The target was a bacterial MORN repeat protein.

Target sequence (residues cited without a prefix): MPKPEPYTEYHKDGSVWAKGQKLDGVATGYWEWFRKDGTIMRSGTFENGEQVGEWTTYDKAGKVYKVTRMKRYKADRG

Starting antibody Fv (heavy chain H: and light chain L:, each numbered sequentially): VH: EVQLVESGGGLVQPGRSLRLSCAASGFTFWRSAMNWVRQAPGKGLEWVSGISGGSDSISYADSVQGRFTISRDNGKNSLYLQMNSLRAEDTALYFCAKAVFGTSGLYYMDVWGQGTMVTVSS VL: QSELTQPRSVSGSPGQSVTISCTGSSSIDEDDLVVHWYQQHPGKAPKLLISGRNNRASGVPDRFSGSKSGNTASLTISGLQAEDEADYYCQSYNMGPDVYVFGTGTDVTVL

The two are predicted to dock like this:
Amino acid sequence: MPKPEPYTEYHKDGSVWAKGQKLDGVATGYWEWFRKDGTIMRSGTFENGEQVGEWTTYDKAGKVYKVTRMKRYKADRG
Amino acid sequence: EVQLVESGGGLVQPGRSLRLSCAASGFTFWRSAMNWVRQAPGKGLEWVSGISGGSDSISYADSVQGRFTISRDNGKNSLYLQMNSLRAEDTALYFCAKAVFGTSGLYYMDVWGQGTMVTVSS
Amino acid sequence: QSELTQPRSVSGSPGQSVTISCTGSSSIDEDDLVVHWYQQHPGKAPKLLISGRNNRASGVPDRFSGSKSGNTASLTISGLQAEDEADYYCQSYNMGPDVYVFGTGTDVTVL
């Protein structure tokens, strides 16, 4: 089975801005975004380029600020 | 083909209410965050309100907070904006837009409707 | 809420390049400004041109490109054509309050 390719994007100063993975250029799996000082800003999961599950936003101290749940609509469970 | 069709605009007096609708097709509606964006005649774009796919996260521009309510019905692929206590400055073309969370970590709007006109005048 | 300032108007002759700046009034995390760009012809809905760093939307020609430096993002239209005459908006997203911010808009005129 093809495996997603790791993907990393950087701030201008070379620190990590985003990390996750892509399959055929489409975001998939678990992703994290970071401030220049290395503190996490946001995390969550993509399926086929779409947000799924829990998405977390973090404050400047790295503590959970907000969780948004991307609930499945029941009729779309095929 | 992704399509968004707004309706419900019209001429109303200040202080009255109006409900806008947006019919969505061509994509998995419940997965997408959605926005309302308005444009007063001859003016620029102003974001009004946004809602996540599951309605877990809702936000408003300061200018409409407490007067407008965004909602969605995922069973009907429809987005709504209830506008109460309308003011002359709410006069605008109101667009429905599909939001995307890009890998840059920022939301943008990839598909827009054609808009529905709201005129608030005494 | 931060504002995004754009020039009111920019003009150029066919075939020339024009650049539209989008400058943030403040940088929340001292990151480079990242915006998205929209084109709006008179009487029409806005259309996504570029998302993020320089990801052109489907059907958008190569002559549209985005760049950034510090607290300023730029849209460059090279090889200016008559159909490029339109209004252009940048847009950012403030993650803390979950609000969207549009730039002030730029009217591009093709001479």
């Amino acid at each position: 089975m093809p495996k997603p390719e790791p993907y990393t994007e950087y701030h201008k100063d070379g620190s990590v801005w985003a990390k996750g993975q892509k399959l055929d250029g489409v975001a998939t799996g678990y992703w994290e975004w970071f401030r220049k000082d290395g503190t996490i800003m946001r995390s969550g999961t993509f399926e086929n380029g779409e947000q799924v599950g829990e998405w977390t936003t973090y404050d400047k101290a790295g503590k959970v600020y907000k969780v948004t749940r991307m609930k499945r609509y029941k009729a779309d469970r095929g | 083909e992704v399509q968004l069709v707004e309706s419900g605009g019209g001429l109303v007096q200040p202080g009255r209410s109006l409900r806008l609708s947006c019919a969505a097709s061509g994509f998995t509606f419940w997965r997408s965050a959605m926005n309302w964006v308005r444009q007063a005649p001859g003016k620029g774009l102003e974001w009004v309100s946004g809602i996540s796919g599951g309605s877990d996260s809702i936000s408003y521009a300061d200018s409409v907070q407490g007067r407008f309510t965004i909602s969605r019905d995922n069973g009907k692929n429809s987005l709504y904006l209830q506008m109460n206590s309308l003011r002359a400055e709410d006069t605008a073309l109101y667009f429905c837009a599909k939001a995307v969370f890009g890998t840059s970590g920022l939301y943008y709007m990839d598909v827009w409707g054609q808009g529905t006109m709201v005129t608030v005048s005494s | 809420q931060s504002e995004l300032t754009q020039p009111r108007s920019v003009s150029g002759s066919p075939g020339q390049s024009v650049t539209i700046s989008c400058t943030g009034s403040s940088s929340i995390d001292e990151d480079d400004l990242v915006v998205h760009w929209y084109q709006q012809h008179p009487g029409k809905a806005p259309k996504l041109l570029i998302s993020g760093r320089n990801n052109r939307a489907s059907g958008v020609p190569d002559r549209f490109s985005g760049s950034k430096s510090g607290n300023t993002a730029s849209l460059t239209i090279s090889g200016l054509q008559a159909e490029d005459e339109a209004d252009y908006y940048c847009q950012s997203y403030n993650m803390g309050p979950d609000v969207y911010v549009f730039g002030t808009g730029t009217d591009v005129t093709v001479l």

All structures and binding effects were predicted by a model, and experiments might show otherwise.

## Mutant 1

The swaps H:F101Y and L:G96Y were predicted to boost binding over the starting Fv, and this mutant became the working design. In CDR-H3, H:Tyr101 occupied the same largely aromatic site as the phenylalanine, against Trp33, Arg42, Phe46, Gln51 and Trp55. In CDR-L3, L:Gly96 had offered only a backbone hydrogen bond to Tyr65. L:Tyr96 lay against Thr57, Tyr58, Asp59 and Tyr65 and hydrogen-bonded to Arg35 and the Tyr58 backbone. Covering this surface plausibly helped, although neither swap was tested alone.

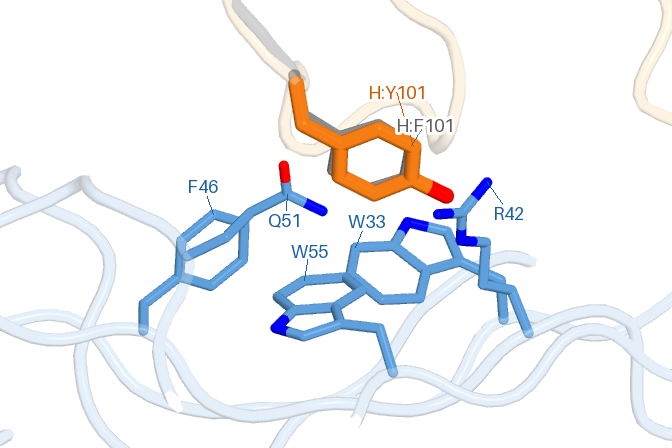
H:F101Y, with the old side chain in gray, the new in orange, and target residues Trp33, Arg42, Phe46, Gln51 and Trp55 in blue. These views use one predicted model apiece and draw its polar contacts as dashes; the discussion ignores those that don't recur across predictions.

## Mutant 2

With H:W30P, H:S57T and H:Y107N, the mutant scored far below the working design and was dropped. Previously, H:Trp30 had rested on Lys71, Arg72 and Tyr73, H:Ser57 had hydrogen-bonded to Lys66, and H:Tyr107 had packed against Gln51 and hydrogen-bonded to it. The mutant could not be placed reliably on the target, so its contacts offered no explanation.

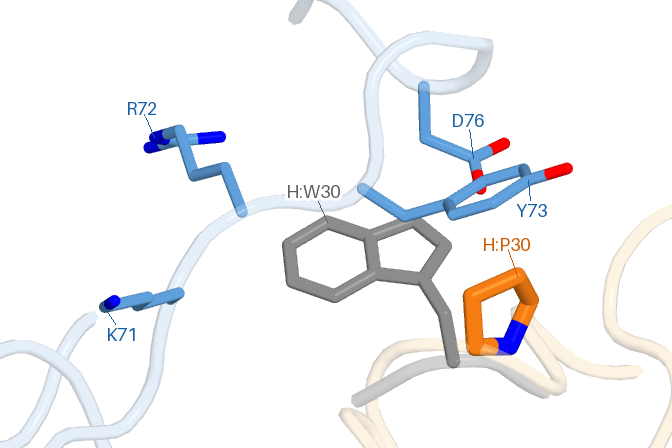
H:W30P, overlaid on the working design's pose, beside Lys71, Arg72, Tyr73 and Asp76.

## Mutant 3

L:P97T and L:V99K, both in CDR-L3, made the Fv far more likely to bind, by the model, and were carried forward. L:Pro97 had grazed Tyr65, L:Thr97 grazed Lys66, and neither L:Val99 nor L:Lys99 engaged the target consistently. Elsewhere, L:Asp29 reached Lys60, L:Asp32 formed a salt bridge with Arg35, and L:Met95 gained a backbone hydrogen bond to Lys66, while H:Ser57 and H:Ser104 lost hydrogen bonds to Lys66 and Trp17. The benefit was probably indirect, perhaps arising from a reseating of the light-chain loops.

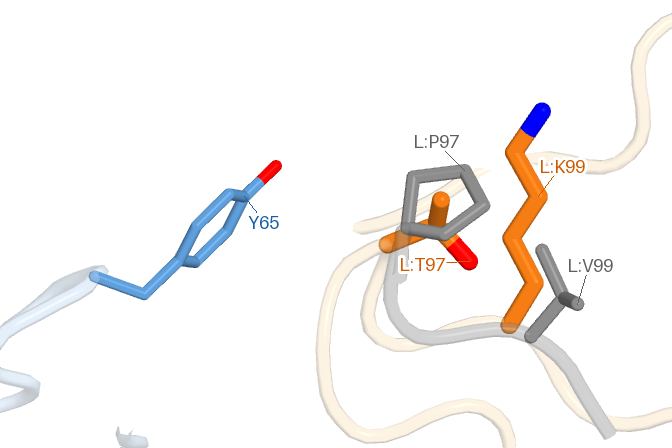
L:P97T and L:V99K, shown with Tyr65.

## Mutant 4

H:Y107L with L:D31T was predicted to diminish binding sharply and was not kept. H:Leu107, lacking both ring and hydroxyl, lost the tyrosine's hold on Gln51. In CDR-L1, L:Thr31 touched His11, whereas the aspartate had touched Lys36. L:Asp29 also let go of Lys60, and L:Asp32 switched its salt bridge from Arg35 to Lys36. Disruption in either loop could have accounted for the drop.

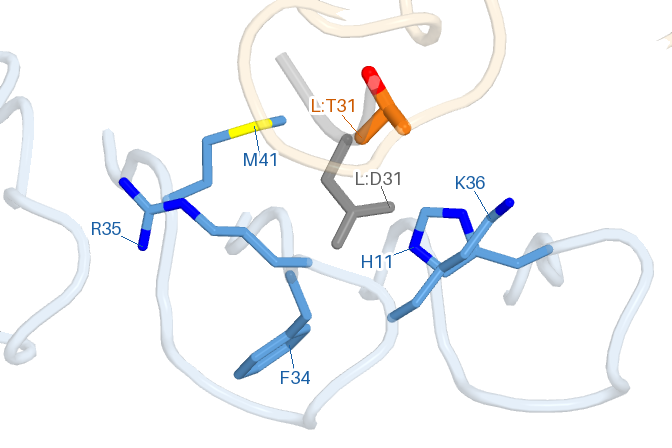
L:D31T among His11, Phe34, Arg35, Lys36 and Met41.

## Mutant 5

The mutant carrying H:Y101F and L:M95N scored below the working design, which was retained. H:Phe101 kept its aromatic neighbors and Gln51 but no longer touched Arg42. L:Asn95 preserved the backbone bond to Lys66 while exchanging the methionine's packing against Met41 and Thr57 for contact with Arg42. The loss could not be assigned to either swap alone.

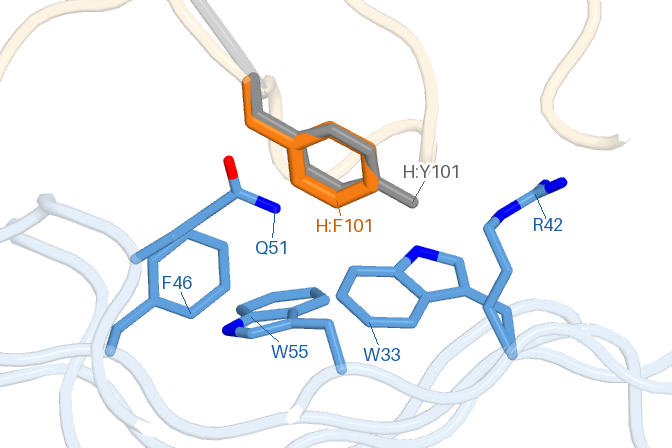
H:Y101F, surrounded by Trp33, Arg42, Phe46, Gln51 and Trp55.

## Mutant 6

H:G54W, L:D29Q and L:M95V left the Fv less likely to bind, by the model, and were discarded. H:Trp54 packed against Lys71, which the glycine had only brushed, and L:Val95 kept the methionine's partners and added Arg42. However, neutral L:Gln29 lost the salt bridge to Lys60, the Fv shifted on the target, and H:Asn74 and H:Gly75 parted from Tyr73. These losses may have outweighed the added packing.

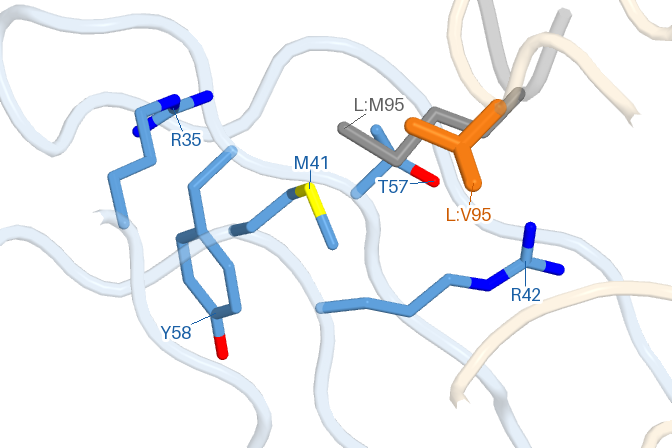
L:M95V near Arg35, Met41, Arg42, Thr57 and Tyr58.

## Mutant 7

Together, H:Y101Q, H:G105R and L:Y96W were predicted to diminish binding greatly, and none was adopted. They removed the ring lying against Trp33, Phe46 and Trp55, put a long cation where H:Gly105 had skimmed Trp17, and replaced the tyrosine that hydrogen-bonded to Arg35 with a bulkier residue. Lost packing or crowding was plausible, but no dependable bound structure emerged to distinguish them.

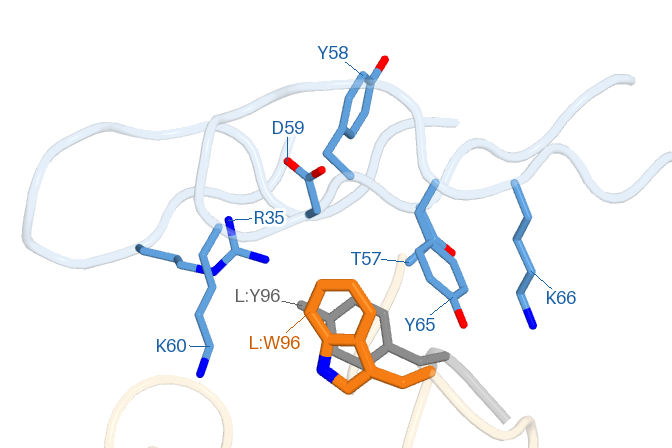
L:Y96W, overlaid on the working design's pose, with Arg35, Thr57, Tyr58, Asp59, Lys60, Tyr65 and Lys66.

## Mutant 8

The combination of H:W30S, H:L106S and L:D32E scored above the working design and replaced it. L:Glu32, one methylene longer than aspartate, kept the Arg35 salt bridge, added another to Lys60, and packed against Arg35 and Met41. In CDR-H1, H:Ser30 traded the tryptophan's packing against Arg72, Tyr73 and Asp76 for a hydrogen bond to Asp76, which also paired with H:Arg31. Neither H:Leu106 nor H:Ser106 made lasting contact, but H:Ser104 regained its backbone bond to Trp17. The new polar contacts may have contributed jointly.

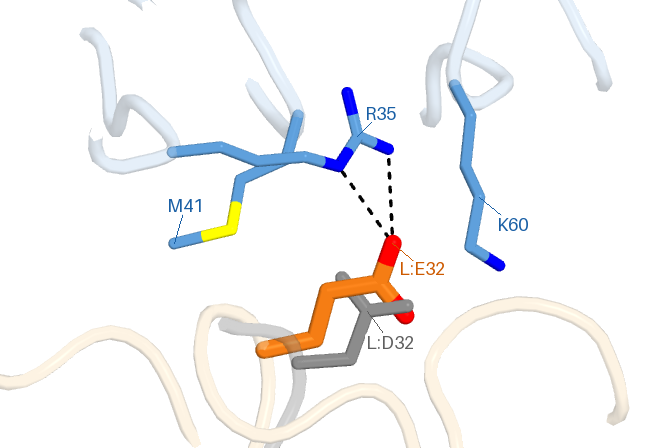
L:D32E with Arg35, Met41 and Lys60.

## Mutant 9

L:D31N and L:T97S were predicted to leave binding essentially unchanged, so the working design stood. L:Asn31 lost the aspartate's salt bridge to Lys36, and L:Ser97, like the threonine, only grazed Lys66. The pairing of H:Arg31 with Asp76 also disappeared, suggesting that neither salt bridge was essential.

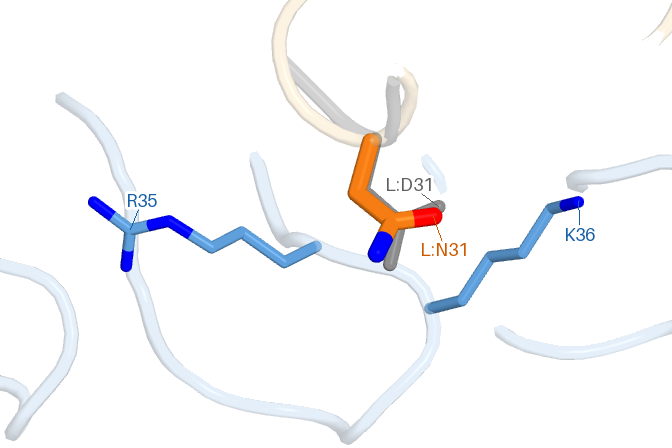
L:D31N beside Arg35 and Lys36.

## Mutant 10

With H:D56N, H:T103N and L:D29L, the mutant scored about level with the working design and was set aside. In CDR-H2, H:Asn56 hydrogen-bonded to the backbone of Arg69 instead of Lys71. H:Asn103 retained the threonine's packing against Trp31 and its backbone bond to Trp33, and L:Leu29 still touched Lys60. Largely preserved contacts probably explained the tolerance.

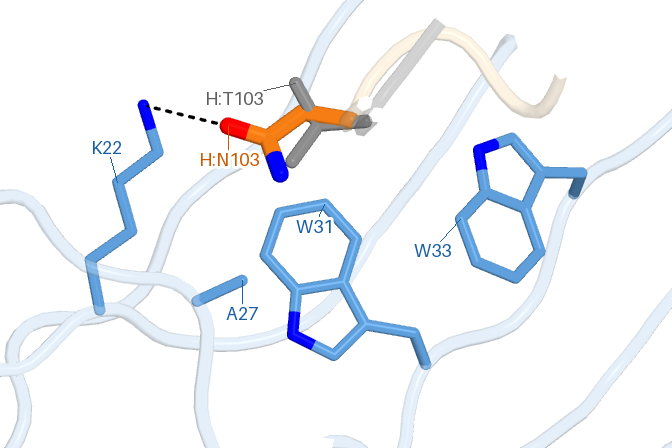
H:T103N with Lys22, Ala27, Trp31 and Trp33.

## Mutant 11

After L:D29Q and L:Y93D, the Fv was about as likely to bind, by the model, and neither swap was kept. L:Gln29 hydrogen-bonded to Lys60, against which the aspartate had packed, while L:Asp93 lost the tyrosine's hydrogen bond to Arg42. L:Glu30 took over the Lys36 salt bridge from L:Asp31, suggesting that neighboring CDR-L1 acids could stand in for one another.

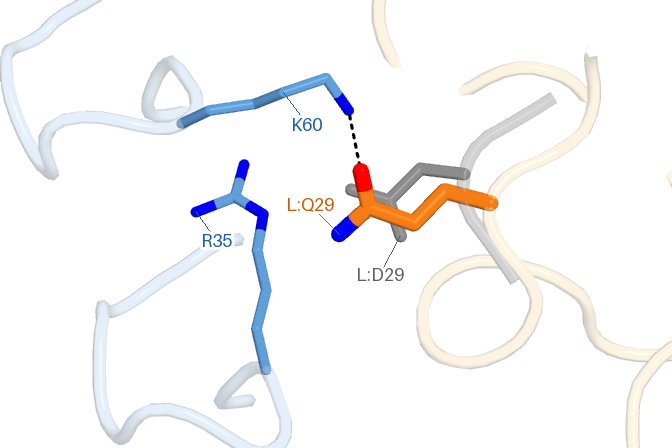
L:D29Q near Arg35 and Lys60.

## Mutant 12

L:M95D and L:T97D had no clear effect on predicted binding and were not carried forward. L:Asp95 gave up contact with Met41 and Thr57 but formed a salt bridge with Arg42 and kept the backbone bond to Lys66. L:Asp97 remained at the fringe of Lys66 without pairing with it. Charge pairing at Arg42 may have offset the lost packing.

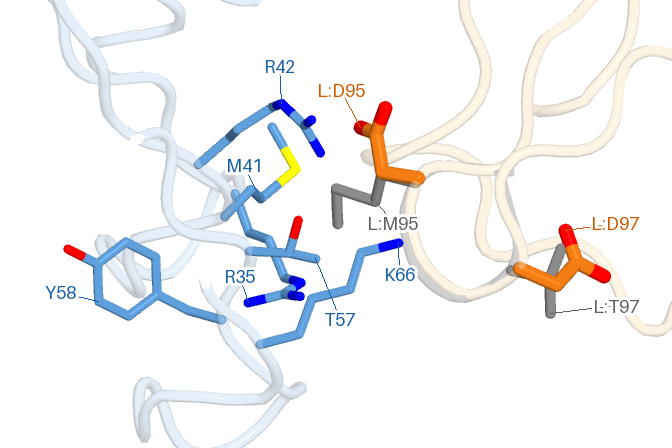
L:M95D and L:T97D with Arg35, Met41, Arg42, Thr57, Tyr58 and Lys66.

## Mutant 13

H:Y101F with L:M95P scored on a par with the working design, which stayed in place. H:Phe101 kept all the tyrosine's partners, so the hydroxyl appeared dispensable here. L:Pro95 lost Met41 but still lay against Arg42 and Thr57 and bonded to Lys66 through its backbone. The contrast with mutant 5 could have reflected either the accompanying swap or the altered working design.

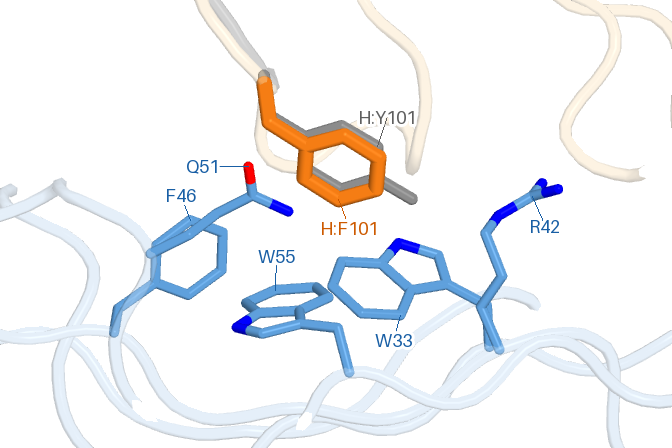
H:Y101F amid Trp33, Arg42, Phe46, Gln51 and Trp55.

## Mutant 14

H:S57T and L:M95F were predicted neither to boost nor to diminish binding appreciably, and were left out. H:Thr57, like the serine, only skimmed Thr68. L:Phe95 held on to Arg42 and the Lys66 backbone bond but lost Met41 and Thr57, so its ring bought no new partners. New CDR-L1 salt bridges to Arg35 and Lys36 may have balanced those that H:Arg31 lost with Glu47 and Asp76.

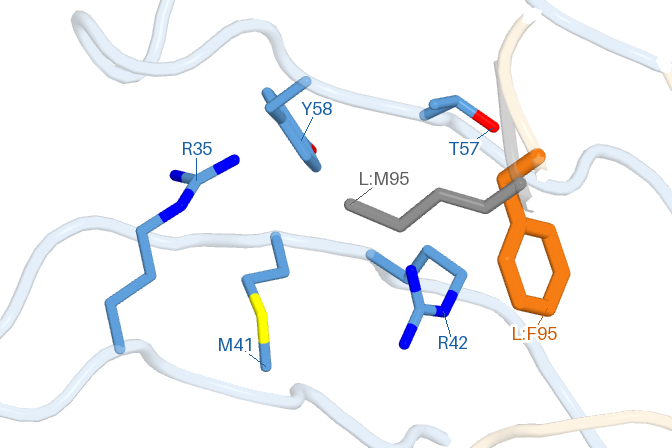
L:M95F beside Arg35, Met41, Arg42, Thr57 and Tyr58.

## Mutant 15

By the model, H:G53P and L:M95P made binding about equally likely, leaving the working design unchanged. H:Pro53 reached Met70, where the glycine had made no stable contact, while L:Pro95 retained only the backbone bond to Lys66. H:Ser30 and H:Arg31 both released Asp76. With so much contact lost, the structure did not readily explain the even result.

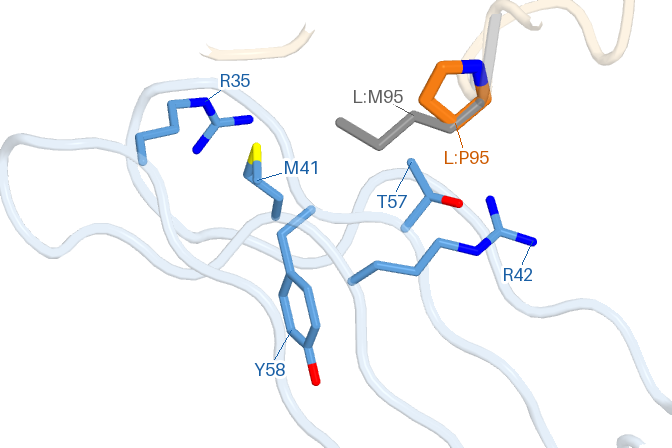
L:M95P with Arg35, Met41, Arg42, Thr57 and Tyr58.

## Mutant 16

The mutant bearing L:D29W, L:D31H and L:Y96V scored below the working design and was rejected. L:Trp29 lost contact with Lys60, and L:His31 touched Met41 instead of pairing with Lys36. The smaller L:Val96 kept Tyr65 and Lys66 but lost Thr57 and the hydrogen bond to Arg35. L:Glu32 also lost its salt bridges to Arg35 and Lys60. Poorer engagement of this whole basic patch was a likely cause.

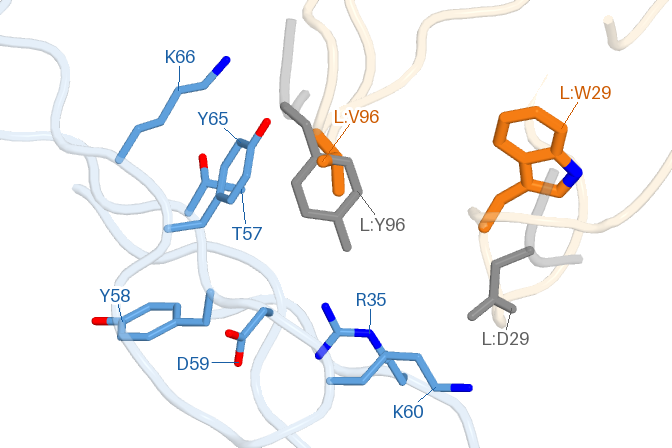
L:Y96V and L:D29W with Arg35, Thr57, Tyr58, Asp59, Lys60, Tyr65 and Lys66.

## Mutant 17

H:S57I with L:M95P scored about the same as the working design and did not replace it. The larger H:Ile57 packed against Thr68, which the serine had scarcely reached. L:Pro95 again lost Met41 while keeping Arg42, Thr57 and the backbone bond to Lys66. The modest gains and losses may have cancelled.

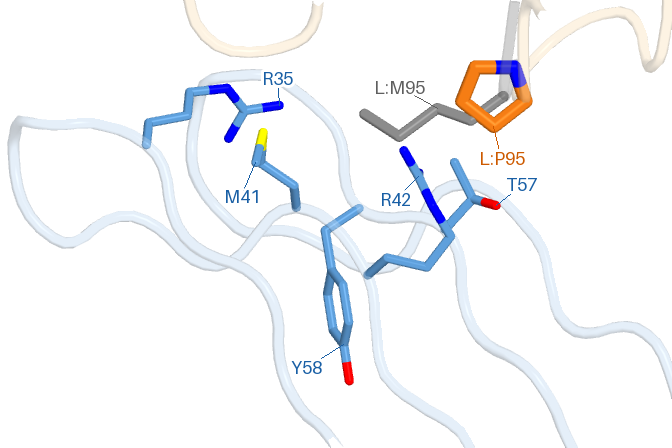
L:M95P near Arg35, Met41, Arg42, Thr57 and Tyr58.

## What the predictions favored

Mutant 8 was the best design overall and scored far above the start. It carried H:W30S, H:F101Y, H:L106S, L:D32E, L:G96Y, L:P97T and L:V99K.

Final sequence: VH: EVQLVESGGGLVQPGRSLRLSCAASGFTFSRSAMNWVRQAPGKGLEWVSGISGGSDSISYADSVQGRFTISRDNGKNSLYLQMNSLRAEDTALYFCAKAVYGTSGSYYMDVWGQGTMVTVSS VL: QSELTQPRSVSGSPGQSVTISCTGSSSIDEDELVVHWYQQHPGKAPKLLISGRNNRASGVPDRFSGSKSGNTASLTISGLQAEDEADYYCQSYNMYTDKYVFGTGTDVTVL

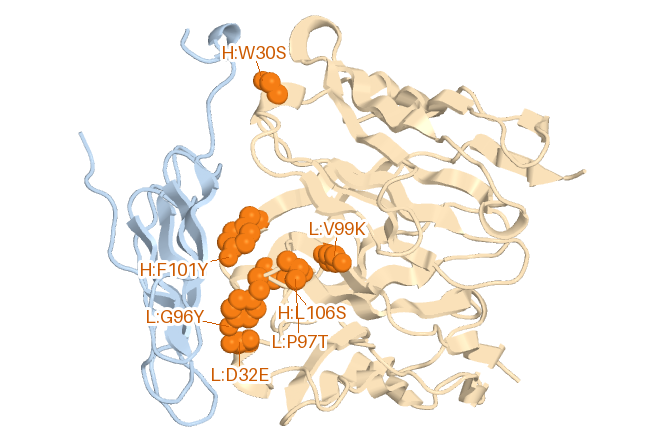
The final complex, with the target in pale blue, the binder in pale orange, and side chains that differ from the start as orange spheres.

Because swaps always came in groups, preferences at single positions remained inferences. The predictions favored an aromatic ring at H:101 against Trp33, Phe46 and Trp55, a tyrosine at H:107 to meet Gln51, and a tyrosine at L:96 spanning Arg35, Thr57 and Tyr65. They also favored an acidic CDR-L1, including L:Glu32, opposite Arg35, Lys36 and Lys60. The largest predicted gain came with L:Thr97 and L:Lys99, which hardly touched the target and may have helped position their neighbors.

In the final background, L:95 accepted aspartate, phenylalanine or proline, each preserving the backbone bond to Lys66, although asparagine and valine had appeared in poorer mutants earlier. Extra nonpolar contact from CDR-H2 came with no net gain. Mutants lacking a single CDR-L1 acid could hold their level, but the predictions disfavored combinations that broadly disengaged the basic patch or replaced H:Tyr101, H:Tyr107 or L:Tyr96 with a nonaromatic side chain.